Reading the interface of a minibinder against a Streptomyces S1 motif protein

A loop phenylalanine is the most distinctive residue of this site, an oily ring on a surface otherwise rich in arginine. It belongs to the target, an S1 motif domain-containing protein from Streptomyces, of which the sequence here may be a single domain. The binder is an 88-residue helical minibinder. Every structure and every change in binding described here is a computational prediction, and none comes from an experiment.

Target sequence: MGPLPGEYRVVGTITELATRPVPAKFPDTAPDREARLVLDVRAVRGFLGRRDPARLGCTRFFAAPGAAERFRVGDTVAVTVRRSRPWVARAVEPATGPQWRAGR

Starting binder sequence: NEELLEDLKDIKLEAKIARKLVRKYLRKGKFRRVRELLENTKFMLREEEENEEIRNHPKFQRTRRRFFRFRRRVRRMLGDEDDDDDDQ

A model of the two together, with the target as the first chain:
């Protein structure tokens, strides 16, 4: 499914990956954690098609902490963000499939 | 600045294309897709307006007004209930 209005799909290779604590969302709960990813951005797609990666405005993304467990530096991923907050990764998925040998 | 102007241009065009797709899906009877597209576009506009420079820009205000008026009309055609999100 392609990006919705206001969304970007960002494809890139992870160059940095870490997990960090963040303030708890609700009082009296344990602090949350988040994953910080830095990508070497290769492509950006929006609702209307491909976008210039330079217009994205960031290469650092923050995601749910599971991303740090599922991926490692060197992996190519697709990150779904919104234009209004492009540093917030709403989803992180593998971007290479066997179908791509693409690995190219 | 140029980044603001590019964002405003993208917002306007995305809202316009979303309305065109809604009309297409209405003709095809794909009402779940109509509702999804209306709500996602509404969500986009609500997020973009959190930036004061966008919220107060005349081009954004015109885009928002046109989209929410369109959304209200389509939701009425589908028998959906009105909601507070249609306020100007």
């Amino acid at each position: 499914m392609g990006p919705l209005p206001g969304e970007y799909r960002v494809v890139g290779t992870i160059t940095e990956l870490a997990t960090r604590p963040v303030p708890a969302k609700f009082p009296d709960t344990a602090p949350d954690r988040e994953a910080r990813l830095v990508l070497d951005v290769r492509a950006v797609r929006g609702f209307l098609g491909r976008r210039d990666p330079a217009r994205l405005g960031c290469t650092r993304f923050f995601a749910a902490p599971g991303a740090a467990e599922r991926f490692r530096v060197g992996d190519t991923v697709a990150v779904t963000v919104r234009r209004s907050r492009p540093w917030v990764a709403r989803a992180v998925e593998p971007a290479t499939g066997p179908q791509w040998r693409a690995g190219r | 600045n140029e980044e603001l102007l590019e964002d405003l241009k993208d917002i306007k065009l995305e809202a316009k294309i979303a309305r065109k797709l809604v009309r297409k899906y209405l003709r095809k009877g794909k009402f779940r897709r109509v509702r999804e597209l209306l709500e996602n576009t509404k969500f986009m506009l609500r997020e973009e307006e959190e930036n004061e420079e966008i919220r107060n820009h005349p081009k954004f205000q015109r885009t928002r007004r046109r989209f929410f008026r369109f959304r209200r009309r389509v939701r009425r055609m589908l028998g959906d209930e009105d909601d507070d999100d249609d306020d100007q």

The binder meets the target with two helices. The first lays Leu13, Glu14, Ile17 and Leu21 against the target's Phe47 and Leu48, and its acidic residues pair with the target's Arg51, Arg55 and Arg83. The second covers the target's Leu4, Pro5 and Gly6, then runs along the stretch from Arg82 to Arg85. Each round is compared with the reference, meaning the best design so far, which at first is the starting binder.

The first round puts valine in place of the binder's Glu6, and the design ranks far worse. Glu6 forms a salt bridge with the target's Arg55, whereas the variant has no reliable bound pose to inspect. Valine cannot pair with arginine, and its branched side chain is less comfortable in a helix. Either could matter in this starting design.

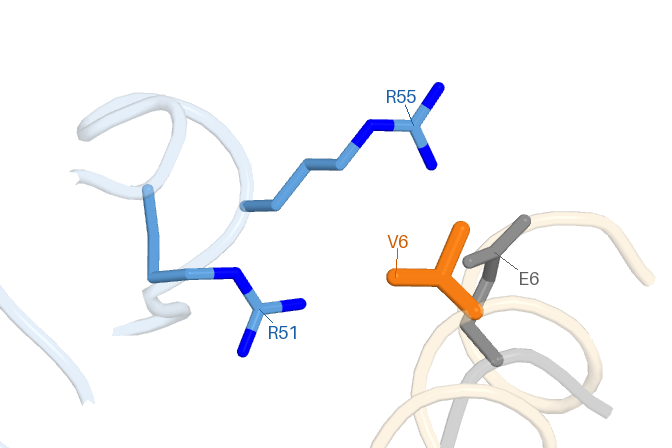
Valine in place of Glu6 near the target's Arg51 and Arg55, with the old side chain gray, the new one orange and target residues blue. Only one of the repeated predictions is pictured each time, with dashes for its possible hydrogen bonds; the text goes by what most predictions agree on, which may be fewer bonds.

Round two combines aspartate in place of Glu14 with histidine in place of Glu47, and it scores far below the reference. The binder's Glu14 hydrogen-bonds to the backbone of the target's Gly6, rests against Phe47 and Leu48, and pairs with Arg83. The binder's Glu47 lies along the target's Arg82, forms a salt bridge with it and hydrogen-bonds to Ser84. One substitution shortens an acid and the other removes one. The complex cannot be modelled with confidence, and this round alone cannot divide the blame.

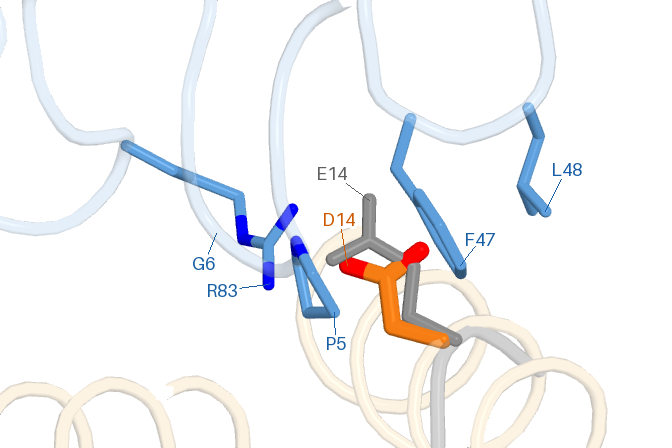
Aspartate in place of Glu14, laid onto the earlier design's pose beside the target's Gly6, Phe47, Leu48 and Arg83.

With lysine in place of Glu14, round three is far inferior by the score. Again no dependable pose emerges. A positive side chain now occupies the position that pairs with the target's Arg83, so repulsion is a reasonable inference, and lysine also cannot accept a backbone hydrogen bond as glutamate can.

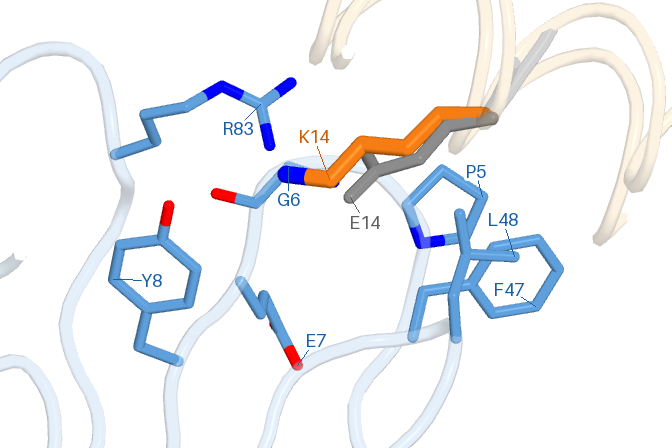
Lysine in place of Glu14, laid onto the earlier design's pose near the target's Gly6, Phe47, Leu48 and Arg83.

Round four tries glutamate in place of Asp10, which ranks better. The aspartate pairs with the target's Arg51 and Arg55. Glutamate keeps both, adds a salt bridge to Arg83, hydrogen-bonds to Tyr8 and lies against those two new partners. The binder's Glu14 also gains contact with the target's Pro5. The charge is unchanged, so the likely benefit is reach: one more methylene carries the carboxylate farther into the arginine cluster. This design becomes the reference.

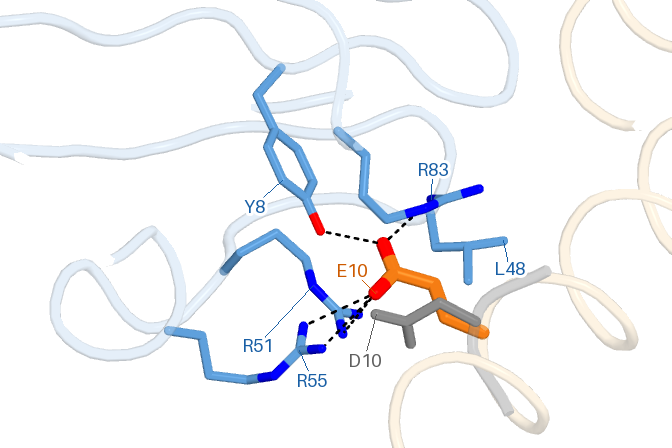
Glutamate in place of Asp10 among the target's Tyr8, Arg51, Arg55 and Arg83.

Valine in place of Leu21, in round five, scores level with the reference. Leucine rests on the target's Phe47, while the shorter valine only grazes it. That contact seems to contribute little, perhaps because other binder residues already cover the ring. The substitution is not kept.

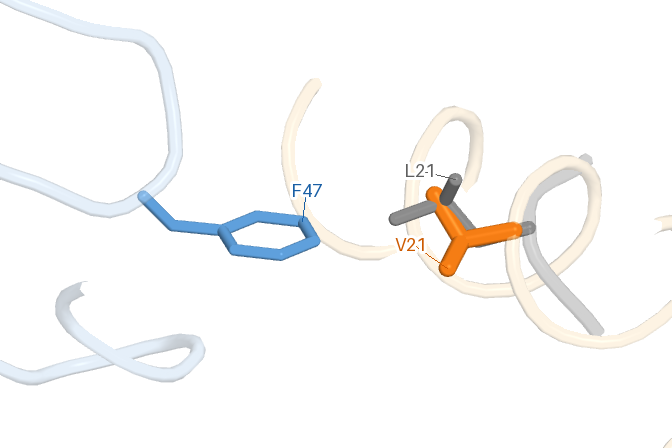
Valine in place of Leu21 beside the target's Phe47.

Round six pairs glutamine in place of Ile17 with valine in place of Leu21, and the result is superior by the score. Glutamine lies against the target's Phe47 and Leu48 just as isoleucine does, and valine again hardly reaches Phe47. Since valine alone makes no difference, glutamine is the likelier source of the gain, though the two may act together. The contacts do not explain the improvement. Possibly glutamine's methylenes cover the patch while its amide stays in water. Both substitutions join Glu10 in the new reference.

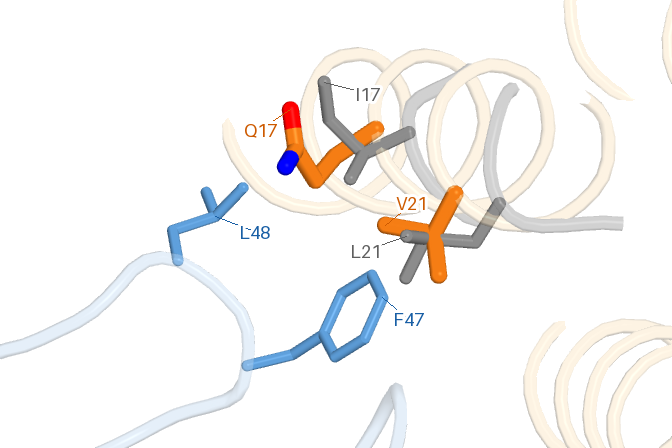
Glutamine in place of Ile17 and valine in place of Leu21, next to the target's Phe47 and Leu48.

In round seven, lysine in place of Glu6 leaves the ranking about where it was. In this reference, Glu6 makes only glancing contact with the target's Arg55, and lysine lies alongside that arginine. A tolerated charge reversal suggests that position 6 needs no acid here, perhaps because Glu10 now secures the region. The valine of round one was tested in a different background, so the two are not directly comparable. Glu6 stays.

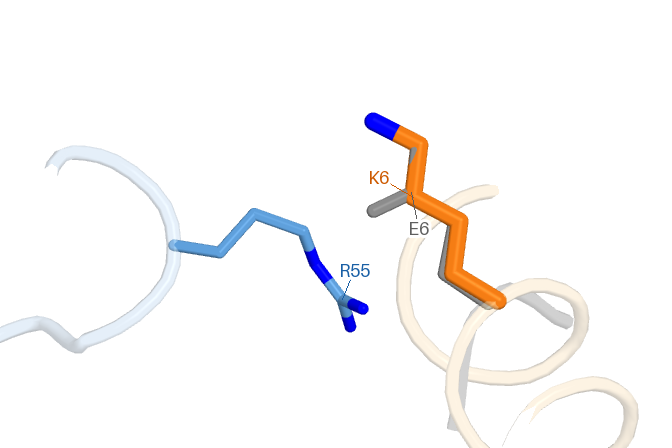
Lysine in place of Glu6 beside the target's Arg55.

Round eight brings threonine in place of Glu10 and leucine in place of Glu47, and it ranks far worse. Threonine is too short and lacks the charge to reproduce Glu10's links to the target's Tyr8, Arg51, Arg55 and Arg83. Leucine could lie along the target's Arg82, but can neither pair with it nor hydrogen-bond to Ser84. No convincing pose is found, and with an acid gone from each helix, either loss or both could be responsible.

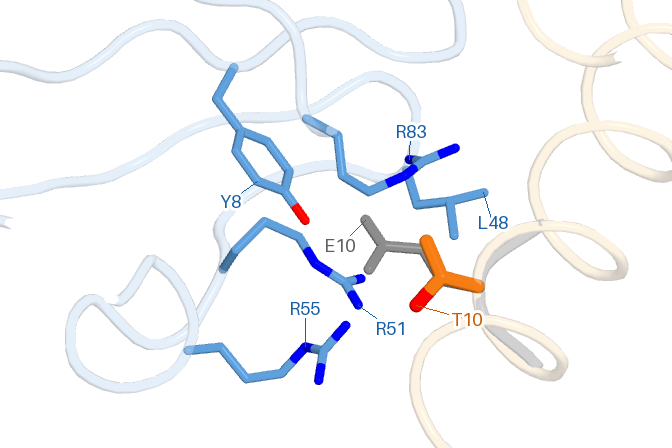
Threonine in place of Glu10, laid onto the earlier design's pose near the target's Tyr8, Arg51, Arg55 and Arg83.

Tyrosine in place of the binder's Glu48 makes round nine score below the reference. The salt bridge to the target's Arg83 becomes a hydrogen bond. Meanwhile the target's Pro5 gains contact with the binder's Thr41 and loses it with Glu14. A neutral tyrosine is probably a poorer partner for arginine than a carboxylate, and its bulk may also nudge the helices. The glutamate remains.

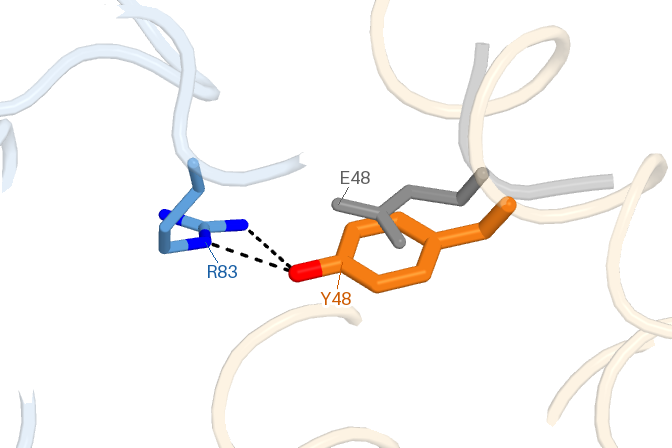
Tyrosine in place of Glu48 next to the target's Arg83.

Round ten, with aspartate in place of Glu6, ranks about the same as the reference. Both acids only brush the target's Arg55. Together with the lysine result, this marks position 6 as peripheral in the current design, and the reference is unchanged.

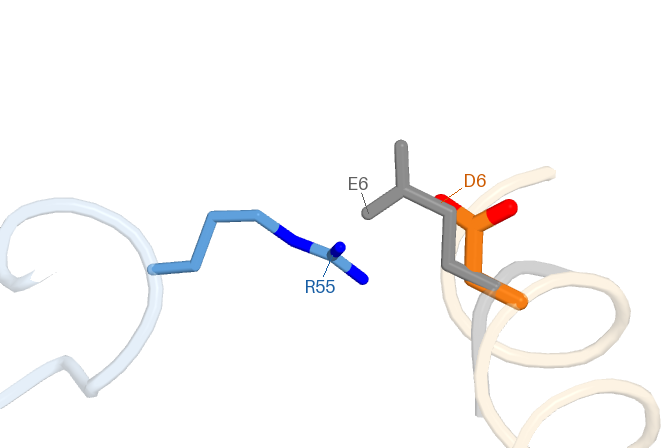
Aspartate in place of Glu6 near the target's Arg55.

For round eleven the substitution is isoleucine in place of Glu14, and the score hardly moves. Isoleucine keeps contact with the target's Pro5 and Leu48 but gives up Phe47, the Gly6 hydrogen bond and the Arg83 salt bridge. Elsewhere, the binder's Asp7 pairs with Arg83, Glu36 meets Leu4 and Thr41 meets Pro5, while Glu10 stops lying against Arg83. These adjustments may offset the losses. An acid at 14 is therefore dispensable in this background, which fits the idea that lysine's trouble was its positive charge. Glu14 is retained.

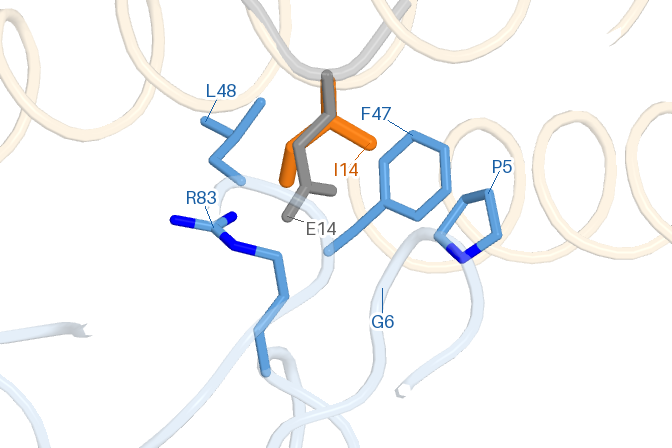
Isoleucine in place of Glu14 among the target's Pro5, Gly6, Phe47, Leu48 and Arg83.

Round twelve has tyrosine in place of Glu47 and aspartate in place of Glu50, and it is far inferior by the score. The variant has no trustworthy pose. In the reference, the binder's Glu50 scarcely reaches the target's Arg85, whereas Glu47 engages Arg82 and Ser84 closely. Suspicion falls on position 47, since every variant lacking that glutamate has dropped sharply, but each also carried a second substitution.

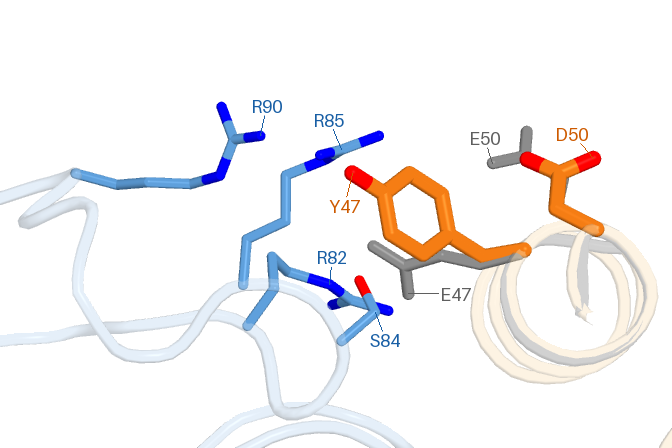
Tyrosine in place of Glu47 and aspartate in place of Glu50, laid onto the earlier design's pose by the target's Arg82, Ser84 and Arg85.

Aspartate in place of Glu14 and lysine in place of Arg64 together score on a par with the reference in round thirteen. Aspartate preserves the contacts with the target's Pro5, Gly6, Phe47 and Arg83, losing only Leu48, and the binder's Glu10 settles against Arg51. Binder position 64 has no lasting contact with the target as either residue. The tolerance for aspartate points to histidine at 47 as the problem in round two, although the background has changed since then. Neither substitution is carried forward.

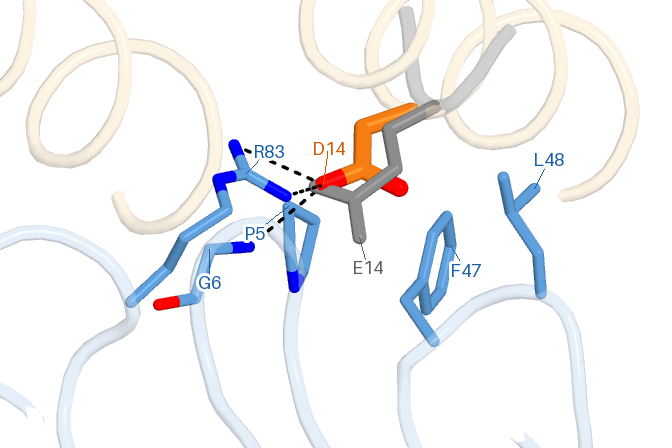
Aspartate in place of Glu14 beside the target's Pro5, Gly6, Phe47 and Arg83.

Round fourteen places glutamine in place of Leu13, with no real change in rank. Both side chains rest on the target's Leu48. Glutamine's methylenes apparently supply enough nonpolar surface for this contact, and the reference keeps its leucine.

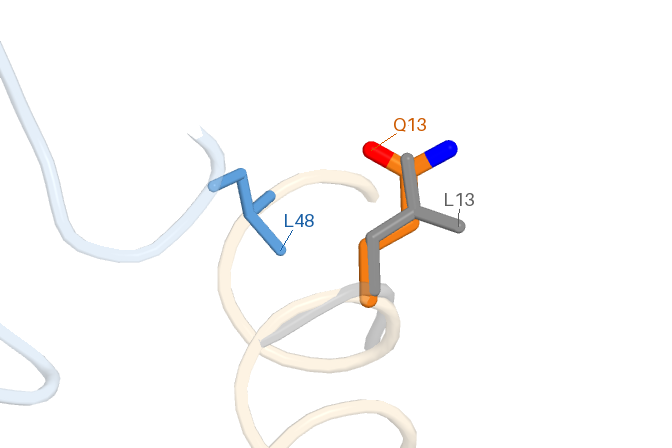
Glutamine in place of Leu13 against the target's Leu48.

In round fifteen, aspartate in place of Glu10 and isoleucine in place of Gln17 score far below the reference. Both restore starting residues. Aspartate holds only the target's Arg51, losing Tyr8, Arg55 and Arg83, while isoleucine touches Phe47 and Leu48 as glutamine does. The visible damage is at position 10 and agrees with round four, but the return to isoleucine may contribute as well.

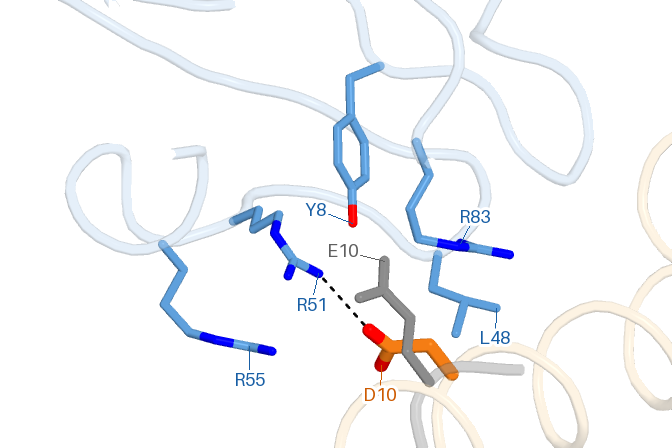
Aspartate in place of Glu10 among the target's Tyr8, Arg51, Arg55 and Arg83.

Round sixteen tests glutamate in place of Met44, and the design ranks far worse. Methionine covers the target's Pro5 and Gly6, and without it the binder cannot be placed with any certainty. The likely cost is a carboxylate shielded from water against a largely nonpolar surface. Even on an arginine-rich target, an added acid needs a suitable partner.

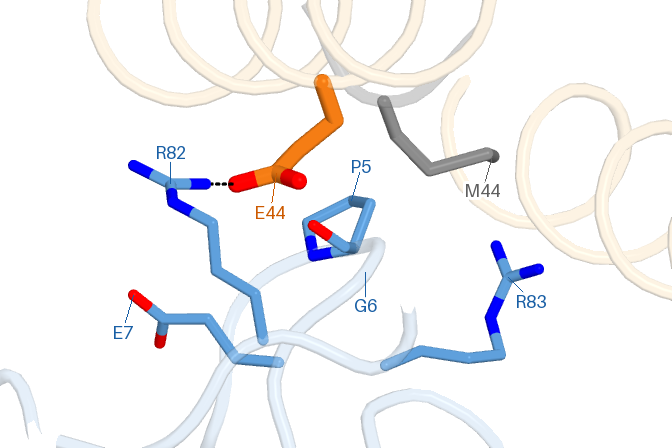
Glutamate in place of Met44 near the target's Pro5, Gly6, Glu7, Arg82 and Arg83.

The best design overall is the one from round six, carrying Glu10, Gln17 and Val21. It ranks far better than the starting binder, and its interface is predicted with confidence.

Final binder sequence: NEELLEDLKEIKLEAKQARKVVRKYLRKGKFRRVRELLENTKFMLREEEENEEIRNHPKFQRTRRRFFRFRRRVRRMLGDEDDDDDDQ

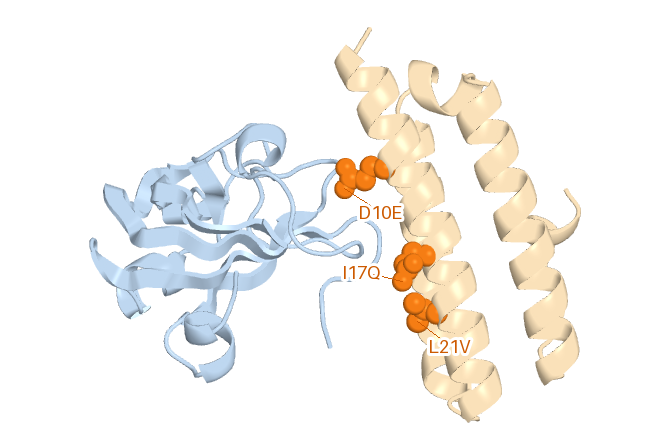
The whole final complex, with the target pale blue, the binder pale orange and the side chains that differ from the start as orange spheres.

The predictions favor acids that reach this target's arginines, arranged around a nonpolar center. Binder position 10 is best served by glutamate, long enough to engage Tyr8, Arg51, Arg55 and Arg83, with Asp7 also pairing with Arg55. Glutamate is preferred to tyrosine at 48, facing Arg83. It also looks important at 47, facing Arg82 and Ser84, though that position was never changed alone.

Position 44 appears to need a nonpolar side chain such as methionine over the target's Pro5 and Gly6. Around the target's Phe47 and Leu48, glutamine is favored at binder position 17, at least alongside Val21, and is tolerated at 13. The binder's Ala18, Leu37, Asn40 and Phe43 add packing but were not varied. Position 21 accepts leucine or valine, and in the improved design position 14 accepts either acid or isoleucine, while 6 accepts either charge. The computed results argue against lysine at 14, an acid at 44, shorter side chains at 10 and giving up the acids at 47 and 48, and they advise caution with valine at 6.